Nanobody design against a Phenylobacterium cupin domain-containing protein

The surface covered by the nanobody ran from a short helix and a loop bearing tryptophan and arginine, across an exposed strand, to further loops containing proline and aromatic residues. It belonged to a cupin domain-containing protein from Phenylobacterium sp. All structures and binding outcomes described here came from computation rather than measurement.

Target sequence: MPAELTGDIDPTTAWPDNRFAPTANGTSCFVIEVPPDAPYTPPFMHSTETLDYLVVLRGEIYCVLEDGEVLLKTGDICVQRGARHAWSNRTSAPCLLFAVMIDGVSG

Starting nanobody: QVQLVESGGGSVQAGGSLRLSCAASGSVYRLNTMAWFRQAPGKGREGVAVIGFNTYYADAVKGRFTISQDNAKNTLYLQMNSLKPEDTAMYYCAATRTLLIPNGEVTEGRFSYWGQGTQVTVSS

The predicted pose of the binder on its target:
């Protein structure tokens, strides 16, 4: 379903039901800051019903999947299609990601 | 612009409860991380609870404090139970548009918008 283009709606006047997920049939974009992993903290596996485009703006980060993991370096793009994943920053500096999330349906 | 206004502070005996509120107004969409901080006299501001992608609580308040929100009212809450004299501080609501994933202590420098604070005093 194409995005609804309604120039009269100002989304800045209310909180969404989920702070980072888009509204139904909508999109959202924001910066994610992932600090270095805390000692002995297991990865926080999660999923969303969204198509996500992410780019590493600074640093590097592991995307931990149920069956493996992928290292993303500055400039790398990751596309998430609702898979369970976790972010693991194994460096000593924060990692920044730009994310676009597009409301999706499990098919 | 974003305005954050805290309320619900006051004096209470040890063991008591208070609920703090933070009303957000203005350009509140995509305030992706919100938090409560506190500052005791002569100390720096310390993170108490953070809500966004996941919820974080400082060790000193785990099990006693609960952060929550009411999206329809653009209001952040801090339910404080089993209060102790060491919880005495000025409590601040804070927000940022960056989605923070807290893996430990979250510092005040990560937040762009701040309220003026509400005083909580817990007596023995």

Residues are numbered sequentially along each chain, not by an antibody scheme. Every swap was in the nanobody, and each trial was built on and compared with the running best.

Trial 1 put tyrosine in place of Phe53 in CDR2 and valine in place of Thr98 in CDR3, and was predicted to weaken binding. Phe53 had rested against target Phe20, Phe44 and His46, and Thr98 against target strand residues Val31, Ile32 and Glu33. The variant could not be placed reliably, leaving it unclear whether adding one hydroxyl or removing the other mattered.

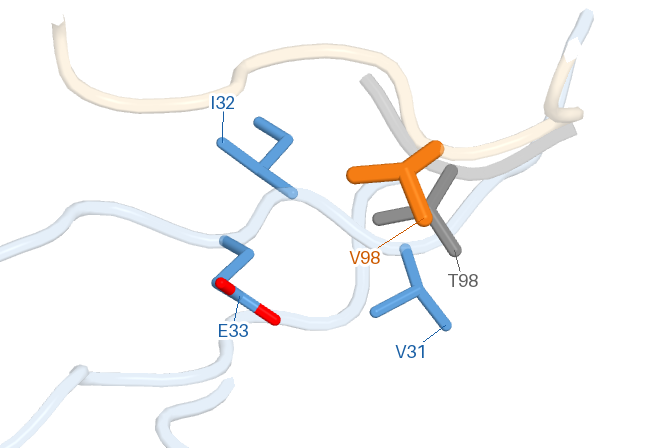
Valine in place of Thr98, overlaid on the earlier pose near target Val31, Ile32 and Glu33, with the old side chain gray, the new one orange and target residues blue. Throughout, dashed lines are the polar contacts of just the one model drawn; some don't hold up in repeat predictions, and the text doesn't count them.

Trial 2 combined alanine in place of Ser27, lysine in place of Asn32 and glutamine in place of Phe53, with little predicted change in binding. CDR1 position 27 made no lasting contact either way. Asn32 had only grazed the target, whereas lysine hydrogen-bonded to target Ser28 and the Arg19 backbone and lay against Phe30. Gln53 kept phenylalanine's partners and hydrogen-bonded to target His46. Gains and losses may have cancelled, and the swaps were not kept.

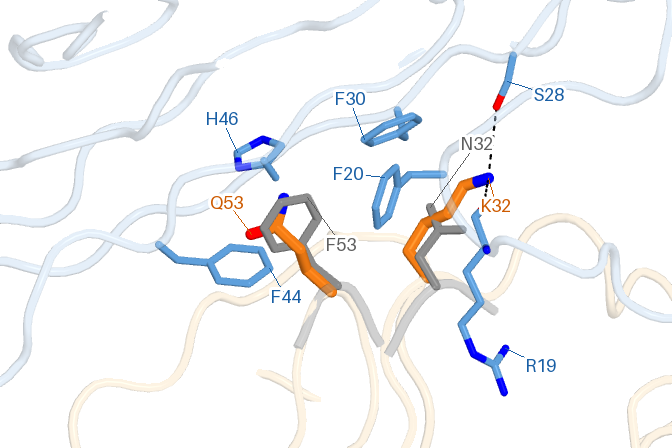
Glutamine in place of Phe53 and lysine in place of Asn32, near target Arg19, Phe20, Ser28, Phe30, Phe44 and His46.

In trial 3, proline in place of Tyr29 and alanine in place of Asn32 were expected to hurt. Tyr29 had touched Pro11 in the target's helix, and the variant had no dependable pose. Proline may have constrained CDR1, but its effect could not be separated from alanine's.

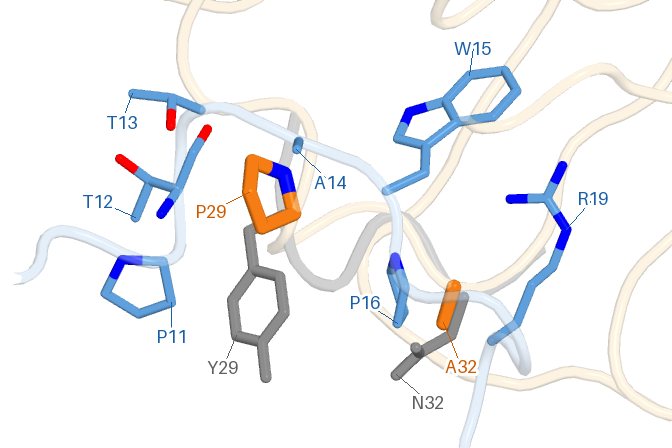
Proline in place of Tyr29 and alanine in place of Asn32, overlaid on the earlier pose near target Pro11, Trp15 and Arg19.

Trial 4 brought valine in place of Ile51, methionine in place of Phe53 and leucine in place of Asn103, and the prediction was weaker binding. Ile51 had brushed target Arg19, Phe53 had met the aromatic cluster, and CDR3's Asn103 had touched target Pro35. With the new placement uncertain, no single swap could be blamed.

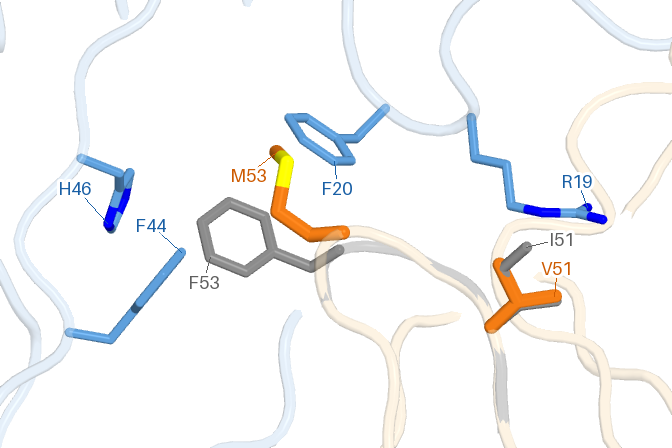
Methionine in place of Phe53 and valine in place of Ile51, overlaid on the earlier pose near target Arg19, Phe20, Phe44 and His46.

Tryptophan in place of Asn32, alone in trial 5, was expected to hurt. No reliable complex emerged. The space beside target Arg19 and Phe30, which had accepted a flexible lysine, may not have suited a broad, rigid ring.

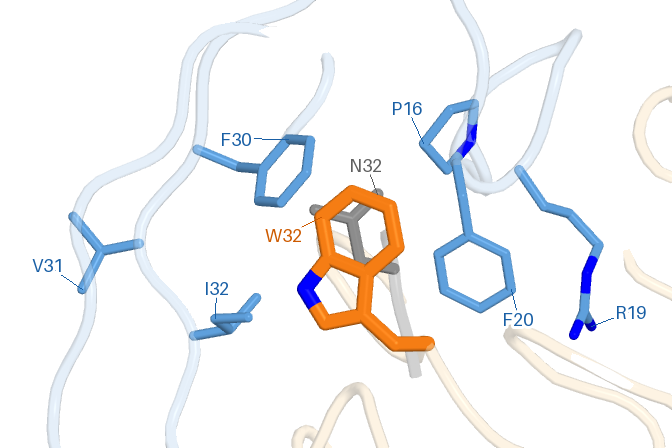
Tryptophan in place of Asn32, near target Arg19, Phe20 and Phe30.

Trial 6 paired alanine in place of Tyr29 with tryptophan in place of Thr98, and was predicted to weaken binding. It removed the ring beside target Pro11 and added bulk against the target strand. Crowding there was plausible, but the pose was too uncertain to show it.

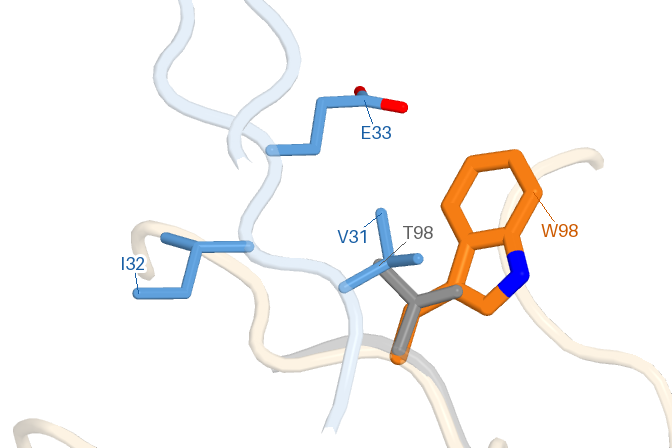
Tryptophan in place of Thr98, overlaid on the earlier pose near target Val31, Ile32 and Glu33.

Lysine in place of Asn32, alone in trial 7, was predicted to strengthen binding. Where asparagine had hardly reached, lysine hydrogen-bonded to the target's Arg19 backbone and lay against Phe30. Its slender chain and terminal amine apparently suited both partners, suggesting that the accompanying swaps in trial 2 had offset a benefit. This became the running best.

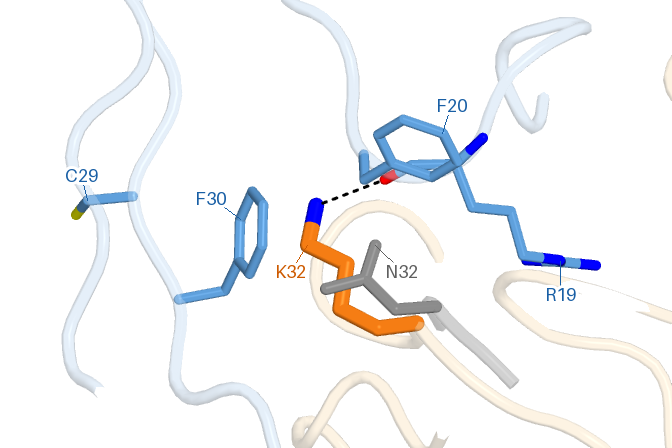
Lysine in place of Asn32, near target Arg19, Phe20, Cys29 and Phe30.

Trial 8 introduced isoleucine in place of Val106 and serine in place of Arg110, both in CDR3, and was expected to help. Position 106 stayed clear of the target. Arginine's salt bridge to target Glu33 gave way to a serine hydrogen bond, while binder Leu100 and Ile101 gained contact with target Pro35 and Val34, respectively. The loop may have settled closer, though neither swap could be credited alone. Both were carried forward.

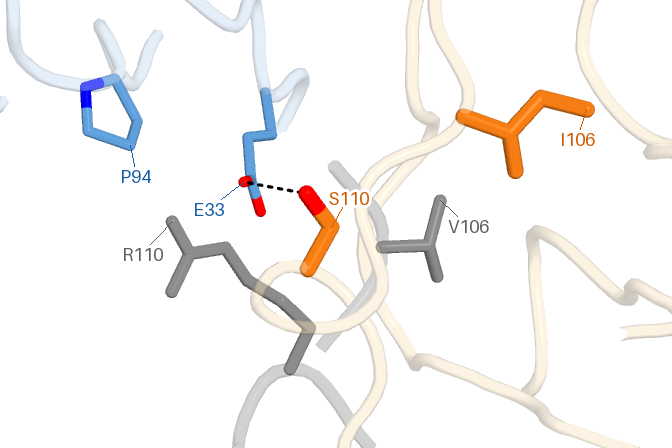
Serine in place of Arg110 and isoleucine in place of Val106, with target Glu33 and Pro94.

Stronger binding was predicted for trial 9, alanine in place of Asn54 in CDR2. Asparagine had skimmed target Phe44, whereas alanine's methyl group sat against the ring. Binder Pro102 also reached that ring, and binder Asn103 gained contact with target Val34 and a hydrogen bond to the Trp87 backbone. Some of the benefit may therefore have been indirect. Alanine joined the running best.

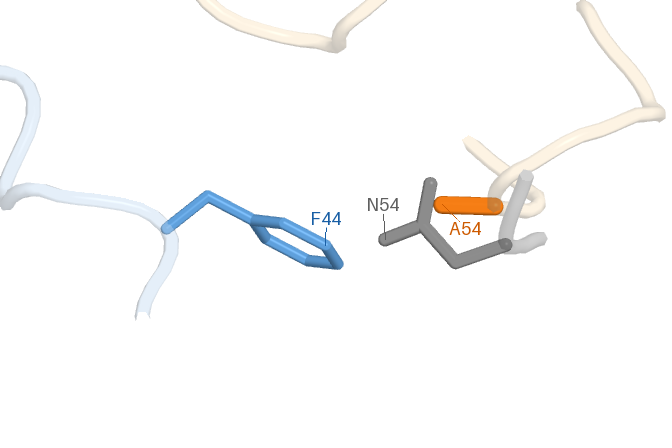
Alanine in place of Asn54, beside target Phe44.

Lysine in place of Asn103, in trial 10, was predicted to weaken binding greatly. Asn103 had lain against target Val34 and Pro35 and hydrogen-bonded to Asp37 and the backbones of Ala38 and Trp87. The variant had no trustworthy pose. Despite the nearby acid, lysine probably could not replace an amide that both donates and accepts hydrogen bonds.

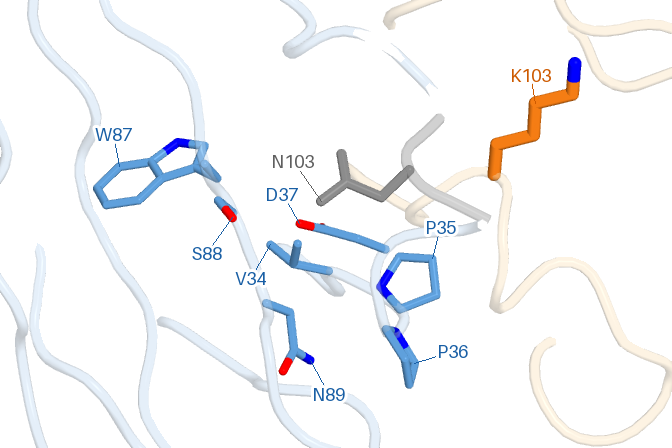
Lysine in place of Asn103, overlaid on the earlier pose near target Val34, Pro35, Asp37 and Trp87.

Trial 11, serine in place of Tyr29, left predicted binding about the same. Tyrosine's contacts with target Pro11 and Pro16 were exchanged for a hydrogen bond to the Pro11 backbone and contact with Thr12. A ring thus seemed dispensable here, but the running best kept tyrosine.

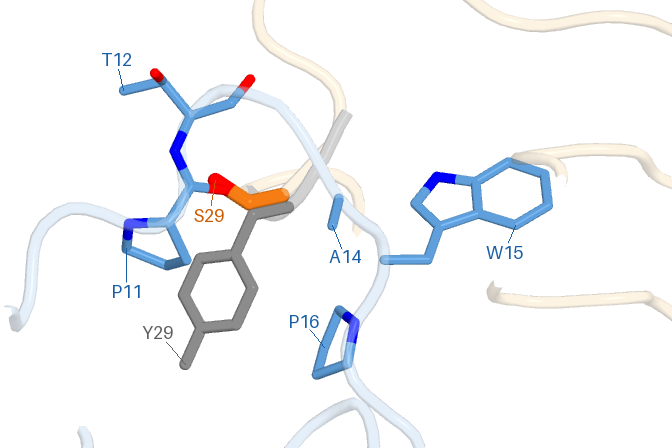
Serine in place of Tyr29, near target Pro11, Thr12 and Pro16.

Trial 12 used tryptophan in place of Val28, valine in place of Phe53 and valine in place of Leu99, and was expected to hurt badly. Val28 had adjoined target Trp15, and Phe53 the aromatic cluster. Leu99 had touched target Phe20, Phe30 and Ile32 while pairing its backbone with Val31 and Glu33. Several hydrophobic fits were altered at once, and no reliable pose remained to distinguish their effects.

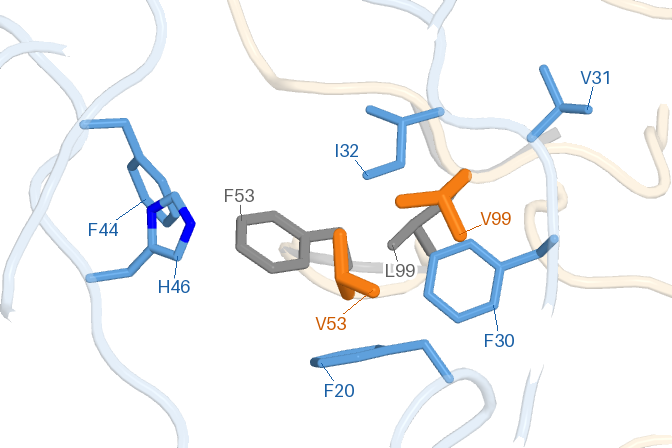
Valine in place of both Leu99 and Phe53, overlaid on the earlier pose near target Phe20, Phe30, Ile32, Phe44 and His46.

Trial 13 combined asparagine in place of Ala54, glutamine in place of Asn103 and tyrosine in place of Glu105, and was predicted to strengthen binding. The restored Asn54 still touched target Phe44. Gln103 kept asparagine's contacts, extended to target Pro36 and Asp37 for packing, and added a hydrogen bond from its backbone to target Thr41. Glu105 had made no lasting contact, but tyrosine lay against target Ala38 and hydrogen-bonded to the Pro36 backbone. Fuller coverage of this loop was a likely explanation, although no swap was isolated. All three entered the running best.

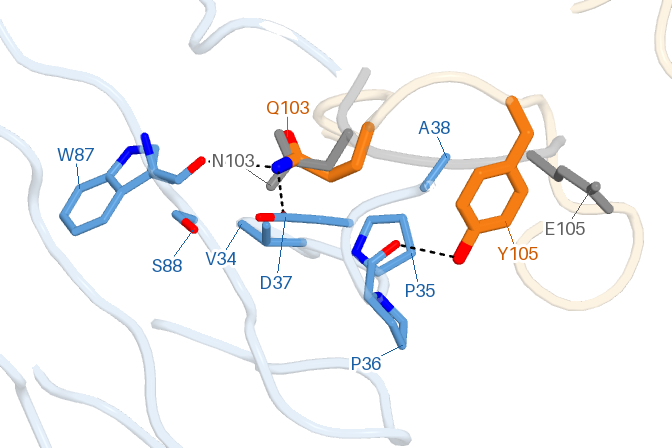
Glutamine in place of Asn103 and tyrosine in place of Glu105, near target Val34 through Ala38 and Trp87.

With phenylalanine in place of Leu31 in CDR1, trial 14 was expected to make little difference. Leucine had only skirted target Trp15 and Arg19. Phenylalanine bonded to Arg19 through its backbone, which requires no particular side chain, and binder Tyr29 lost contact with target Pro11. The swap was dropped.

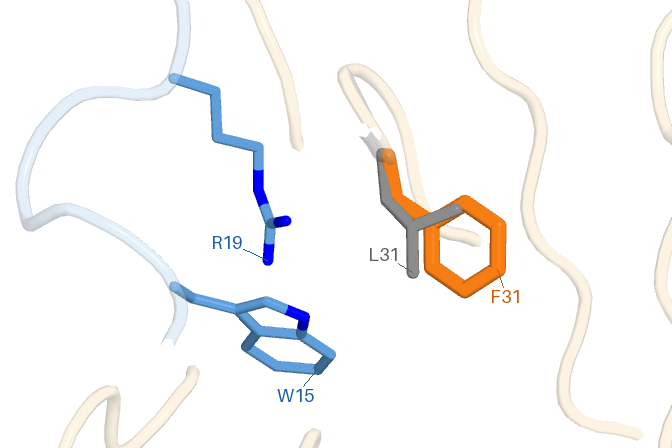
Phenylalanine in place of Leu31, near target Trp15 and Arg19.

Much weaker binding was predicted for trial 15, alanine in place of Lys32 with isoleucine in place of Asn54. Alanine scarcely reached target Arg19 and lost the hydrogen bond to its backbone, while isoleucine still touched target Phe44. Losing lysine was the likelier cause given trial 7, though isoleucine may have contributed.

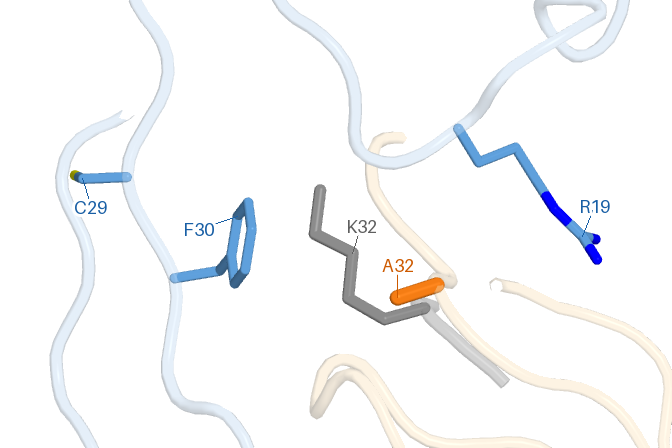
Alanine in place of Lys32, near target Arg19, Cys29 and Phe30.

Trial 16 put isoleucine in place of Thr98, asparagine in place of Gln103 and glutamate in place of Tyr105, and was expected to hurt considerably. Isoleucine lay along the strand but lacked threonine's hydrogen bond to target Glu33. Asn103 retained only its bonds to the target's Ala38 and Trp87 backbones, and Glu105 made no lasting contact. These losses probably added up.

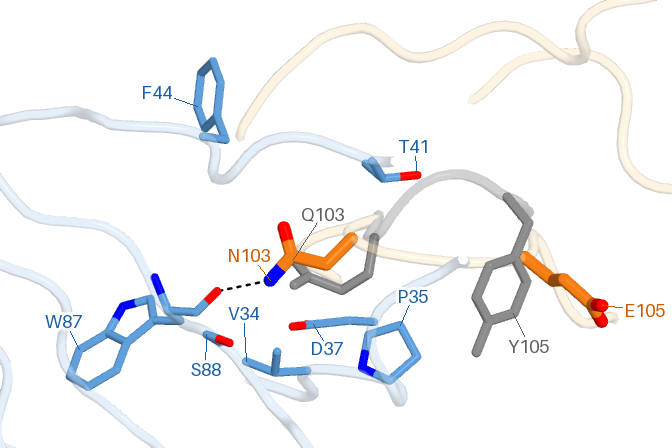
Asparagine in place of Gln103 and glutamate in place of Tyr105, near target Val34, Pro35, Asp37, Thr41 and Trp87.

Asparagine in place of Gly104, in trial 17, was predicted to weaken binding sharply. Glycine had grazed target Ala38 and Thr41, asparagine grazed only Thr41, and binder Gln103 lost contact with target Val34. These modest changes did not explain so large an effect. CDR3 may have relied on a backbone turn that glycine adopts more easily.

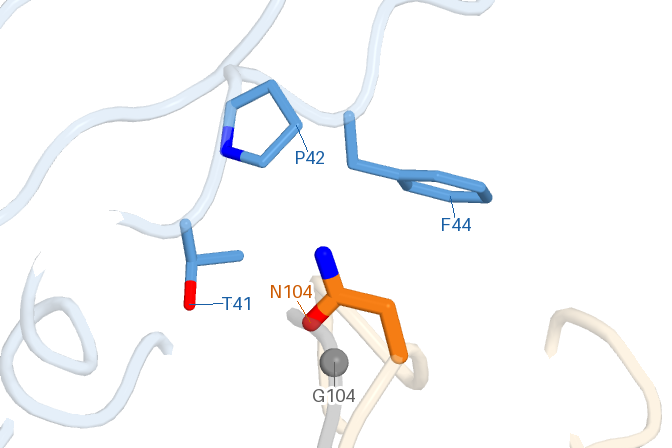
Asparagine in place of Gly104, with the old binder overlaid on the new pose near target Thr41, Pro42 and Phe44.

Trial 18 combined leucine in place of Met34, asparagine in place of Gln103 and glycine in place of Tyr105, and was expected to hurt. Leu34 in CDR1 kept methionine's contacts with target Trp15 and Arg19. Asn103 retained several hydrogen bonds but no longer lay against target Val34, Pro35 and Pro36, and Gly105 lost the bond to the Pro36 backbone. New contacts from binder Ile101 to target Phe44 and Trp87 apparently did not compensate.

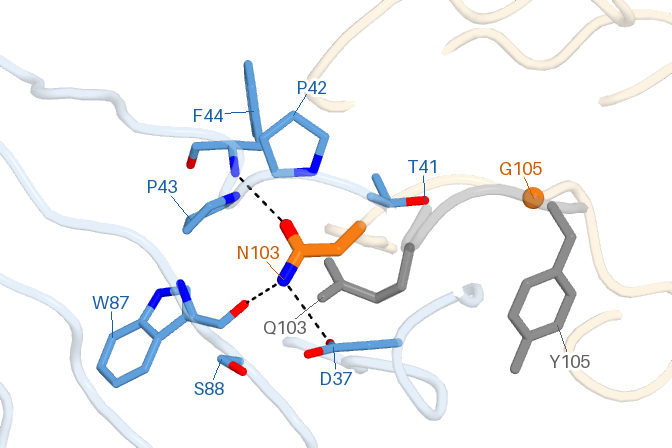
Asparagine in place of Gln103 and glycine in place of Tyr105, near target Asp37, Thr41, Phe44 and Trp87.

The design from trial 13 was the best overall, with a confidently modelled interface and much stronger predicted binding than the start. It differed by Lys32, Gln103, Tyr105, Ile106 and Ser110.

Final nanobody: QVQLVESGGGSVQAGGSLRLSCAASGSVYRLKTMAWFRQAPGKGREGVAVIGFNTYYADAVKGRFTISQDNAKNTLYLQMNSLKPEDTAMYYCAATRTLLIPQGYITEGSFSYWGQGTQVTVSS

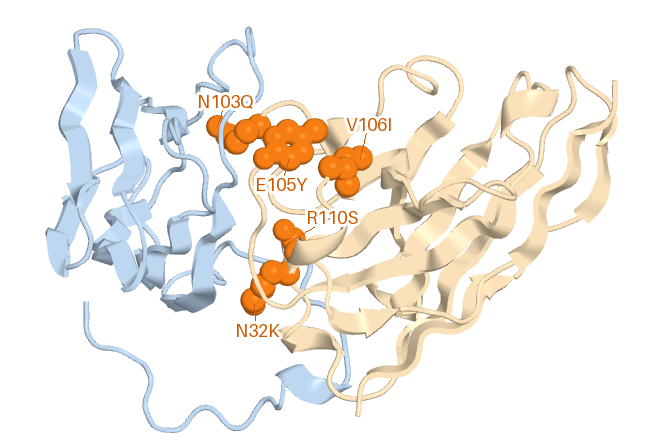
The whole final complex, with the target pale blue, the binder pale orange and side chains that differ from the start as orange spheres.

The predictions favored a CDR3 paired backbone to backbone with the target strand through hydrophobic Leu99 and Ile101, with small hydroxyl side chains at binder positions 98 and 110 meeting target Glu33. Along the target loop that followed, they favored an amide at binder position 103, glycine at 104 and tyrosine at 105, with glutamine and tyrosine supported as a pair. Elsewhere they favored a long, slender hydrogen-bond donor at binder position 32 for the target's Arg19 backbone, and retained Phe53 against the aromatic cluster. Binder Ala24, Val28, Met34, Asn71 and Asn74 surrounded target Trp15 from start to finish, although their individual importance was not established.

Binder positions 29 and 31 tolerated serine and phenylalanine, respectively, and position 54 accepted alanine or asparagine. The clearest things to avoid, each predicted to weaken binding on its own, were tryptophan at 32, lysine at 103 and asparagine at 104. Replacing Thr98 with a hydrophobic residue or shortening Lys32 to alanine also looked unfavorable, though only in combination with other swaps.